# Binder design review: short-chain dehydrogenase

The target was a bacterial short-chain dehydrogenase.

Target sequence: MSTAIITGASRGLGLALARALAGPDRRLIIDARGAAELERAARELGRQGDVVALAGDVADPAHRRALVAAAGDRVDLLVNNASVLGPSPQPSLAGYPLDELQRVMRVNVLAPLALIQLALPRMAPGAAIVNVTSDAAVEPYPGWGGYGSAKAALEQLGAVLAAEHPQLRILTVDPGDMRTRMHQEAFPGEDISDRPPPEASVPGLLALIGGTQPSGRYVARDVAVTVTA

Starting minibinder sequence: SLTKEEMAEALSLLRKQLTFAQKEINDGASPESIEAFLEYLEAYLAKYAPPGIAAKYKKLFDAAMAKKDYREAARVLEEFLRTLEEMNR

Predicted starting complex, target first:
């Protein structure tokens, strides 16, 4: 029986990945801030396998402790997917409210690191960490300085953790643009119907999770997948 | 700020979480894991409760936890959750 923790799993990419990972041989520990939406996701996923759902904010230390406690003695997979965009519309850095940036850093950077710290004693050699990133971490898009700087910090933390823990697979994964609520927040009032659904990024993530690729940065939709039937 | 339906769904999730905690207690999970999960559940229930009700159950919960009586702590949270479920009907 393997155990996986997926944050931000009540909608979007997290839910799409949870649907694909759910099964009789895996316990899924999932979270989201919205308890009602999370209950609906947990009800669906629970028909496929063993699911424990905890509503809360990953920035809350008590919530993070409960997530890892629900996993028990082993964590085979940790997916740091929960994130916030920050203000919408996104302000330029010259006018970026620093209290909002602090919140973005707490959720997108500190919470992933804190969950990794809690999970590490329970991760055997070969266990995987997936840190969901964005091309905003590496491209200097105007308006993306808050979100993008947080994702850049997350990428560097993952790279350092990989060097410190060569026995683990630390996978920093850019899912690409997706038709999600957070993506709509980044483009308020715009039509994003031309973006792929989050499910389009799941095959690459599954190939990475189940594969042997070393720690590193990957673009989910560029990952070669094996089609078996 | 939750609608009545959203509150009902949140309480349904808390019911599942409490059932999971009771199972972990019965299966002999480590005291550290049980304590972390029970403390999470108490804090989360308190977020949905009027302050007087939250204070009543926190007092009872803390007393059970101080004795490491996890079955009693879970029983206190069961009553707490039932009170919130009744208030939302």
């Amino acid at each position: 029986m393997s155990t996986a923790i997926i944050t931000g799993a009540s909608r979007g990419l997290g839910l799409a990945l949870a649907r694909a990972l759910a099964g009789p041989d895996r316990r899924l520990i999932i979270d989201a801030r919205g308890a009602a939406e999370l209950e609906r996701a947990a009800r669906e996923l629970g028909r496929q396998g063993d699911v424990v759902a905890l509503a809360g904010d990953v920035a809350d230390p008590a919530h993070r402790r409960a997530l890892v406690a629900a996993a028990g003695d082993r964590v085979d997979l940790l997916v740091n997917n929960a994130s916030v965009l920050g203000p919408s519309p996104q302000p330029s850095l010259a006018g970026y409210p620093l209290d909002e940036l602090q919140r973005v850093m707490r959720v997108n950077v500190l919470a992933p690191l804190a969950l990794i710290q809690l999970a590490l004693p329970r991760m055997a050699p070969g266990a995987a960490i997936v840190n969901v990133t964005s091309d905003a971490a590496v491209e200097p898009y105007p308006g993306w300085g808050g979100y993008g700087s947080a994702k850049a910090a997350l990428e560097q933390l993952g790279a350092v953790l990989a060097a410190e823990h060569p026995q683990l697979r630390i996978l920093t994964v850019d899912p690409g643009d997706m038709r999600t609520r957070m993506h709509q927040e980044a483009f308020p009032g715009e039509d994003i119907s031309d973006r792929p659904p989050p499910e389009a990024s799941v095959p690459g993530l599954l190939a990475l999770i189940g594969g042997t690729q070393p720690s590193g940065r990957y673009v989910a939709r560029d990952v070669a997948v094996t089609v078996t039937a | 700020s939750l609608t009545k339906e959203e509150m009902a769904e949140a309480l349904s999730l808390l019911r599942k979480q409490l059932t999971f905690a009771q199972k972990e207690i019965n299966d002999g999970a480590s005291p550290e894991s049980i304590e972390a999960f029970l403390e999470y559940l108490e804090a989360y229930l308190a977020k949905y409760a009027p302050p007087g009700i939250a204070a009543k159950y926190k007092k009872l919960f803390d007393a059970a936890m101080a004795k490491k009586d996890y079955r009693e702590a879970a029983r206190v949270l069961e009553e707490f959750l039932r009170t919130l479920e009744e208030m939302n009907r």

All structures and outcomes here were computed rather than measured, and real binding may differ.

## Round 1: p.Phe20Thr

In the prediction, p.Phe20Thr appeared highly detrimental to binding. Phe20, on the binder's first helix, had rested against target Arg27, Val52 and Ala70, and with threonine there the binder could not be placed reliably. A small, polar side chain probably could not cover the surface that the ring had spanned. The starting design remained the parent sequence.

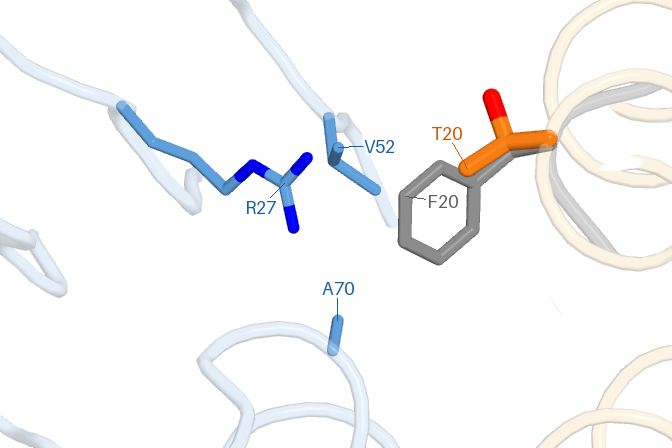
The p.Phe20Thr variant is laid onto the parent's pose, with the old side chain in gray, the new one in orange, and target Arg27, Val52 and Ala70 in blue. Throughout, dashed lines are the polar contacts of just the one model drawn; a bond that most other predictions lack is treated as absent in the text.

## Round 2: p.Tyr44Gln

The predicted effect of p.Tyr44Gln on binding, judged against the parent sequence, was an improvement. Tyr44, on the binder's second helix, had leaned on target Ala55, which glutamine only grazed. The contacts did not explain the gain, though a slimmer, flexible side chain may have been easier to accommodate. The mutation was carried forward.

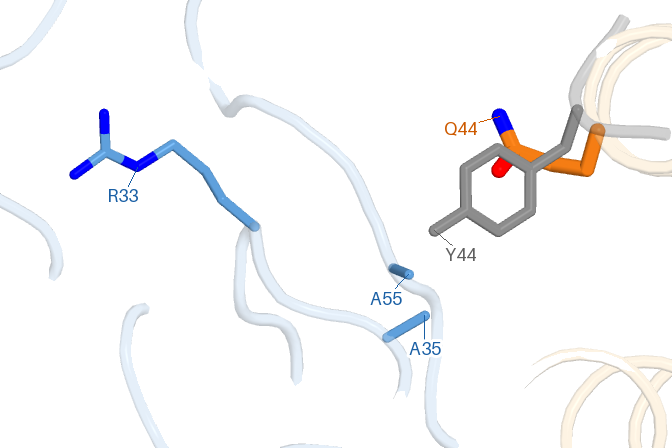
The site of p.Tyr44Gln is shown with target Arg33, Ala35 and Ala55.

## Round 3: p.Leu13Phe

Against the target, p.Leu13Phe made for a far worse predicted binder and was dropped. Leu13, on the binder's first helix, had nestled among target Ala35, Leu38, Glu39 and Ala53, whereas the variant had no dependable docking position. Phenylalanine preserved the hydrophobic character, so its larger, rigid ring was the likely problem.

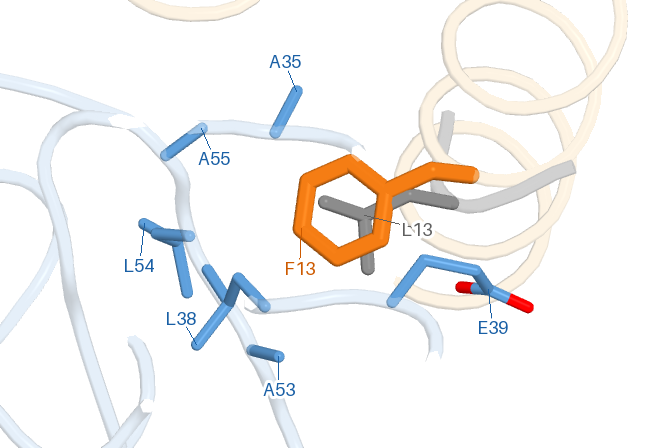
Target Ala35, Leu38, Glu39 and Ala53 are drawn around p.Leu13Phe.

## Round 4: p.Leu13Val

For p.Leu13Val, the computed verdict was strongly destabilizing for binding, and the parent sequence stood. Leucine's fit among target Ala35, Leu38, Glu39 and Ala53 gave way to an uncertain complex. Valine is shorter and less suited to a helix, so it may have left the site underfilled. Together with the phenylalanine result, this suggested that shape mattered as well as hydrophobicity.

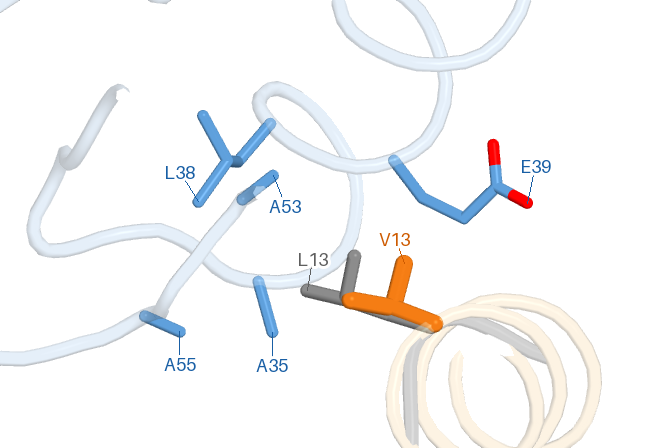
The p.Leu13Val variant is overlaid on the parent's pose beside target Ala35, Leu38, Glu39 and Ala53.

## Round 5: p.Phe20Leu

As modelled, p.Phe20Leu appeared severely detrimental to binding and was not kept. No trustworthy arrangement replaced the ring's contacts with target Arg27, Val52 and Ala70. Since hydrophobic leucine also fared badly, threonine's polarity was unlikely to be the whole explanation, and the position seemed to need phenylalanine's reach or flat face.

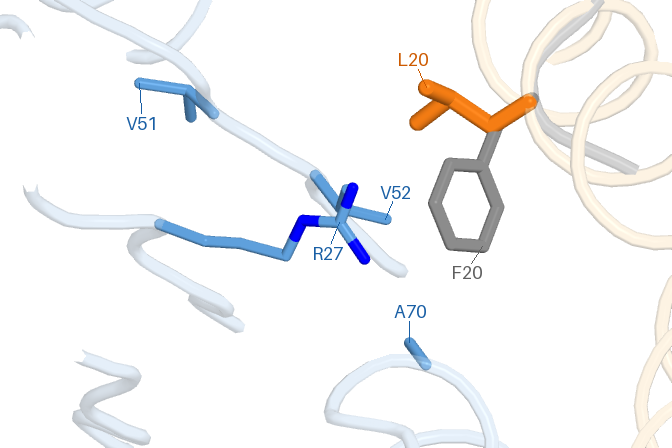
The p.Phe20Leu variant is laid onto the parent's pose near target Arg27, Val51, Val52 and Ala70.

## Round 6: p.Leu13Glu

Relative to the parent sequence, the expected effect of p.Leu13Glu was a large reduction in binding. The variant's position on the target was unresolved. In leucine's place, glutamate would have brought a negative charge against nonpolar target Ala35, Leu38 and Ala53 and close to target Glu39, plausibly incurring both desolvation and repulsion. The binder kept Leu13.

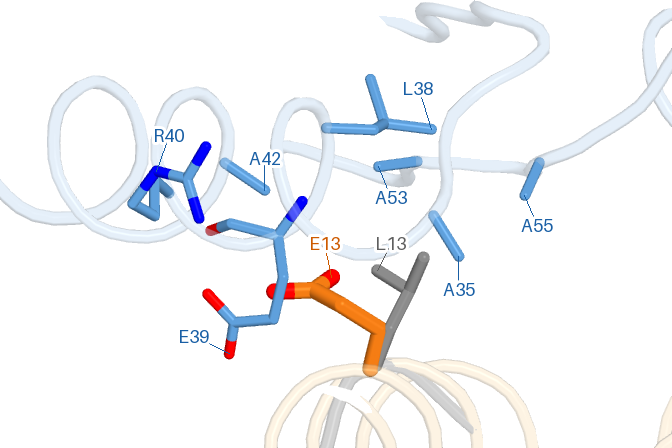
The p.Leu13Glu variant is superposed on the parent's pose among target Ala35, Leu38, Glu39 and Ala53.

## Round 7: p.Ala10Glu

The mutation p.Ala10Glu made for a much poorer binder in the prediction and was set aside. Ala10, on the binder's first helix, had only brushed target Ala35, yet the glutamate variant yielded no convincing complex. A light contact need not mean spare room: the helix may have approached too closely here to admit a long, charged side chain.

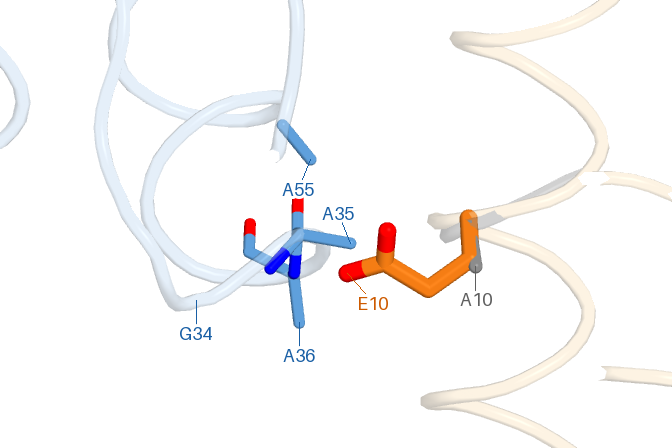
The p.Ala10Glu variant is laid onto the parent's pose next to target Gly34, Ala35, Ala36 and Ala55.

## Round 8: p.Ala36Asp

The modelled verdict on p.Ala36Asp was destabilizing for binding. Binder Ala36, on the second helix, had lain against target Arg65. Aspartate held that contact and added a salt bridge to the same arginine, while binder Phe37 gained contact with target Ala70. These gains did not account for the decline, which may have reflected the cost of desolvating aspartate or its lower helix propensity. The parent sequence was unchanged.

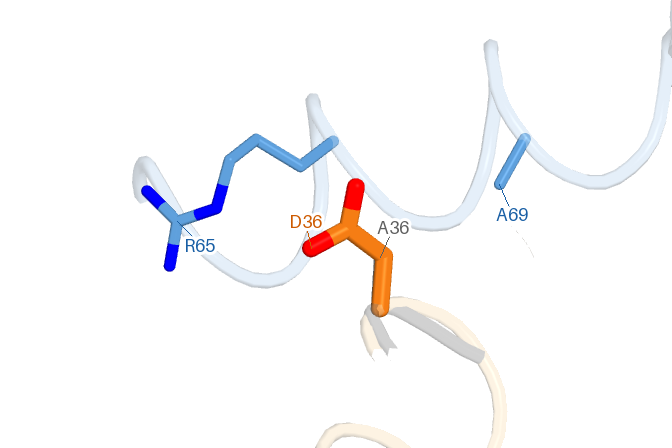
The site of p.Ala36Asp is shown with target Arg65 and Ala69.

## Round 9: p.Glu6Leu

The mutation p.Glu6Leu appeared very damaging to predicted binding and was discarded. Glu6, early in the binder's first helix, had sat against target Ala36, but with leucine the binding mode became uncertain. The old contact offered little explanation, because leucine would ordinarily suit a neighbouring alanine.

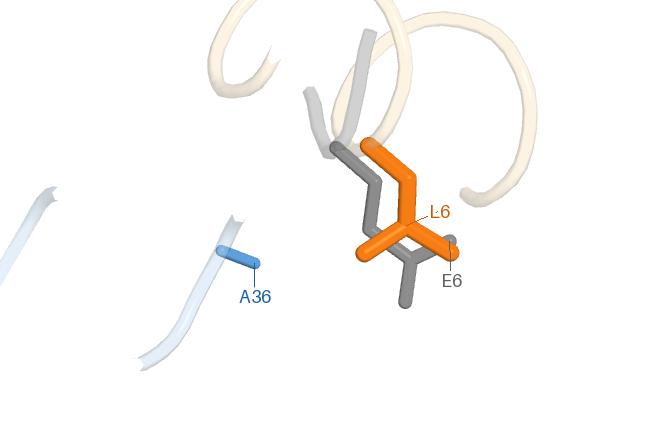
Target Ala36 is drawn beside p.Glu6Leu.

## Round 10: p.Glu24Asp

The computed effect of p.Glu24Asp on binding was a steep reduction from the parent sequence, which was retained. Glu24, on the binder's first helix, had made only glancing contact with target Arg27, and the aspartate variant could not be docked with confidence. The charge was unchanged, so shorter reach or poorer helix formation may have contributed, but so marginal a contact did not explain so large a loss.

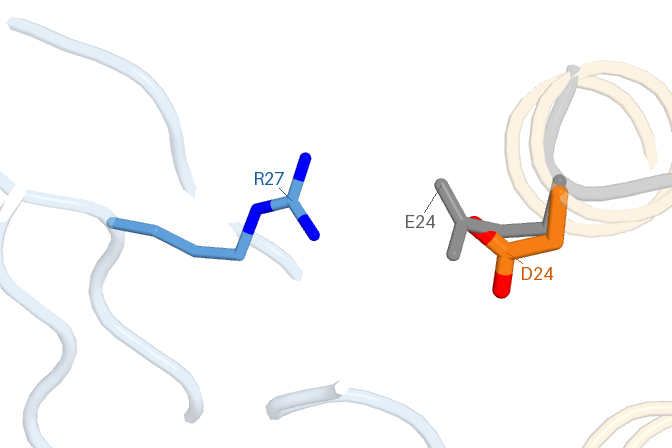
The p.Glu24Asp variant is overlaid on the parent's pose with target Arg27.

## Round 11: p.Tyr40Glu

Against the target, p.Tyr40Glu was predicted to make a far weaker binder and was rejected. Tyr40, on the binder's second helix, had covered target Leu54 and Ala66 and hydrogen-bonded to the backbone of target Ala55. With glutamate, no reliable interface emerged. It presumably could not reproduce a broad ring tipped by a hydroxyl, and its charge would have faced a nonpolar patch.

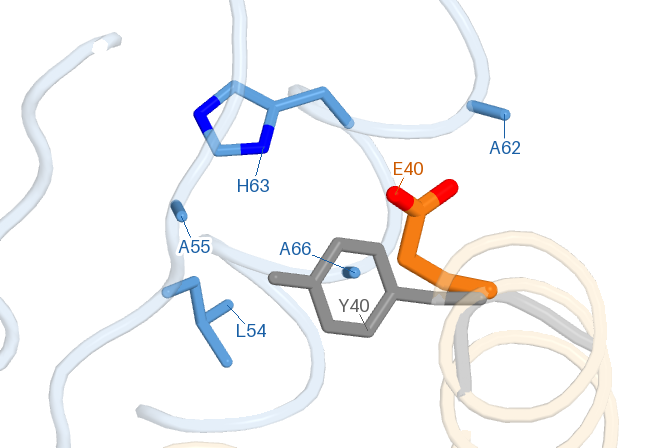
The p.Tyr40Glu variant is laid onto the parent's pose by target Leu54, Ala55, Ala62, His63 and Ala66.

## Round 12: p.Glu24Met

For p.Glu24Met, the predicted verdict was strongly stabilizing for binding. Where glutamate had skimmed target Arg27, methionine settled against target Ala69, and binder Phe37 gained contact with target Ala70. The long, flexible, nonpolar side chain probably extended the hydrophobic interface, which short, charged aspartate could not have done. The Phe37 contact had also appeared with the unfavorable p.Ala36Asp, so it did not guarantee a gain. Met24 joined Gln44 in the parent sequence.

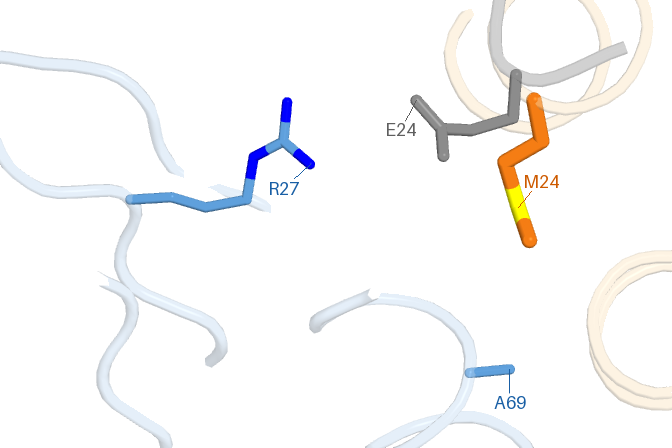
The site of p.Glu24Met is shown with target Arg27 and Ala69.

## Round 13: p.Ser33Asp

In the model, p.Ser33Asp appeared beneficial to binding and was carried forward. Ser33, on the binder's second helix, had rested on target Ala69. Aspartate preserved that contact and formed a salt bridge with target Arg122, while a bridge in the parent between binder Glu9 and target Arg43 disappeared. The new charge pair plausibly outweighed the lost one.

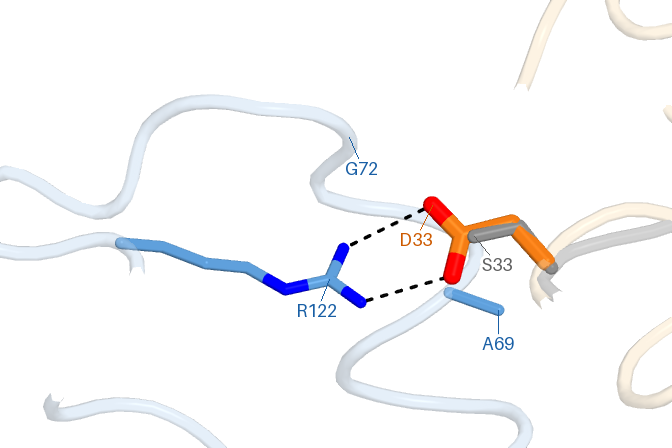
Target Ala69, Gly72 and Arg122 are drawn around p.Ser33Asp.

## Round 14: p.Gln17Trp

Judged against the parent sequence, the effect of p.Gln17Trp was a large reduction in predicted binding. Gln17, on the binder's first helix, had hydrogen-bonded to the backbone of target Ala53 and lain against target Leu54. Tryptophan kept the bond and spread across target Ala53, Leu54 and Ala55.

Elsewhere, binder Tyr40 gained contact with target Ala62 and His63, including a hydrogen bond to the histidine. However, binder Glu6 lost its contact with target Ala36, as did binder Glu9 with target Glu39. The bulky ring may have levered the start of the first helix away from the target. The binder kept Gln17.

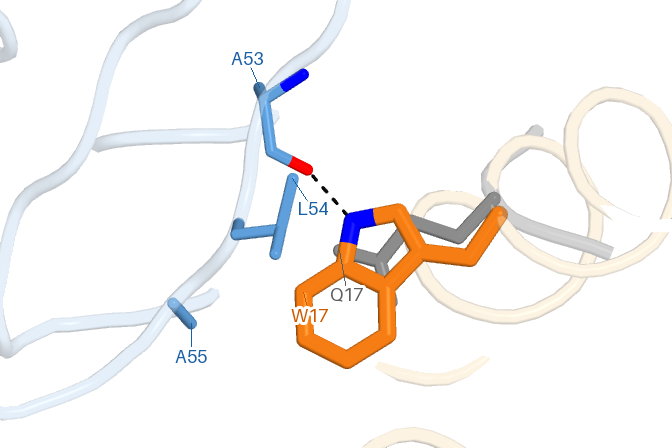
The site of p.Gln17Trp is shown with target Ala53, Leu54 and Ala55.

## Round 15: p.Glu9Leu

Against the target, p.Glu9Leu made for an essentially unchanged binder in the prediction. Glu9, on the binder's first helix, had contacted target Ala36, Glu39 and Arg40, forming a salt bridge with the arginine. Leucine retained only the Ala36 and Glu39 contacts. Either the bridge contributed little, or nonpolar contact and the removal of a charge near target Glu39 offset its loss. The mutation was not adopted.

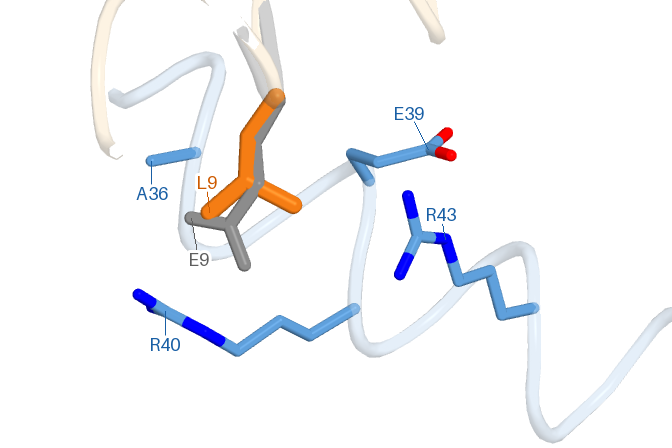
Target Ala36, Glu39, Arg40 and Arg43 are drawn around p.Glu9Leu.

## Final design: p.Tyr44Gln + p.Glu24Met + p.Ser33Asp

The highest-ranked variant carried p.Tyr44Gln + p.Glu24Met + p.Ser33Asp. It was predicted to bind far better than the starting design, and its interface was modelled with confidence.

Final sequence: SLTKEEMAEALSLLRKQLTFAQKMINDGASPEDIEAFLEYLEAQLAKYAPPGIAAKYKKLFDAAMAKKDYREAARVLEEFLRTLEEMNR

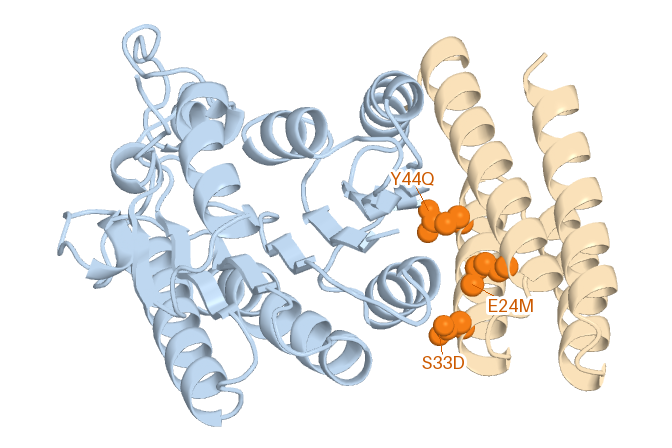
The whole final complex is shown with the target in pale blue, the binder in pale orange, and the side chains of p.Tyr44Gln + p.Glu24Met + p.Ser33Asp as orange spheres.

## What the predictions favored

The predictions favored closely fitted side chains over the target's Val52 to Ala55 strand and its neighbouring alanine-rich helices. On the binder, the interface seemed to rest on leucine at 13, phenylalanine at 20, and glutamine at 17 and tyrosine at 40, the latter pair hydrogen-bonding to the strand's backbone. Every replacement tried at these positions fared far worse, as did those at binder Glu6 and Ala10.

Around that core, the preferred binder residues were a long, nonpolar methionine at 24 near target Ala69, an acidic aspartate at 33 facing target Arg122, and glutamine rather than tyrosine at 44. Position 9 accepted glutamate or leucine. Binder Ser12 and Lys16 made polar contacts with target Glu39, and binder Lys23 sat near the like-charged target Arg27, but none was varied.

The changes to avoid in the binder were extra bulk at 13 or 17, smaller side chains at 13 or 20, glutamate at 10, 13 or 40, aspartate at 24 or 36, and leucine at 6. Added contacts alone were a poor guide, since both p.Ala36Asp and p.Gln17Trp made new ones while weakening predicted binding.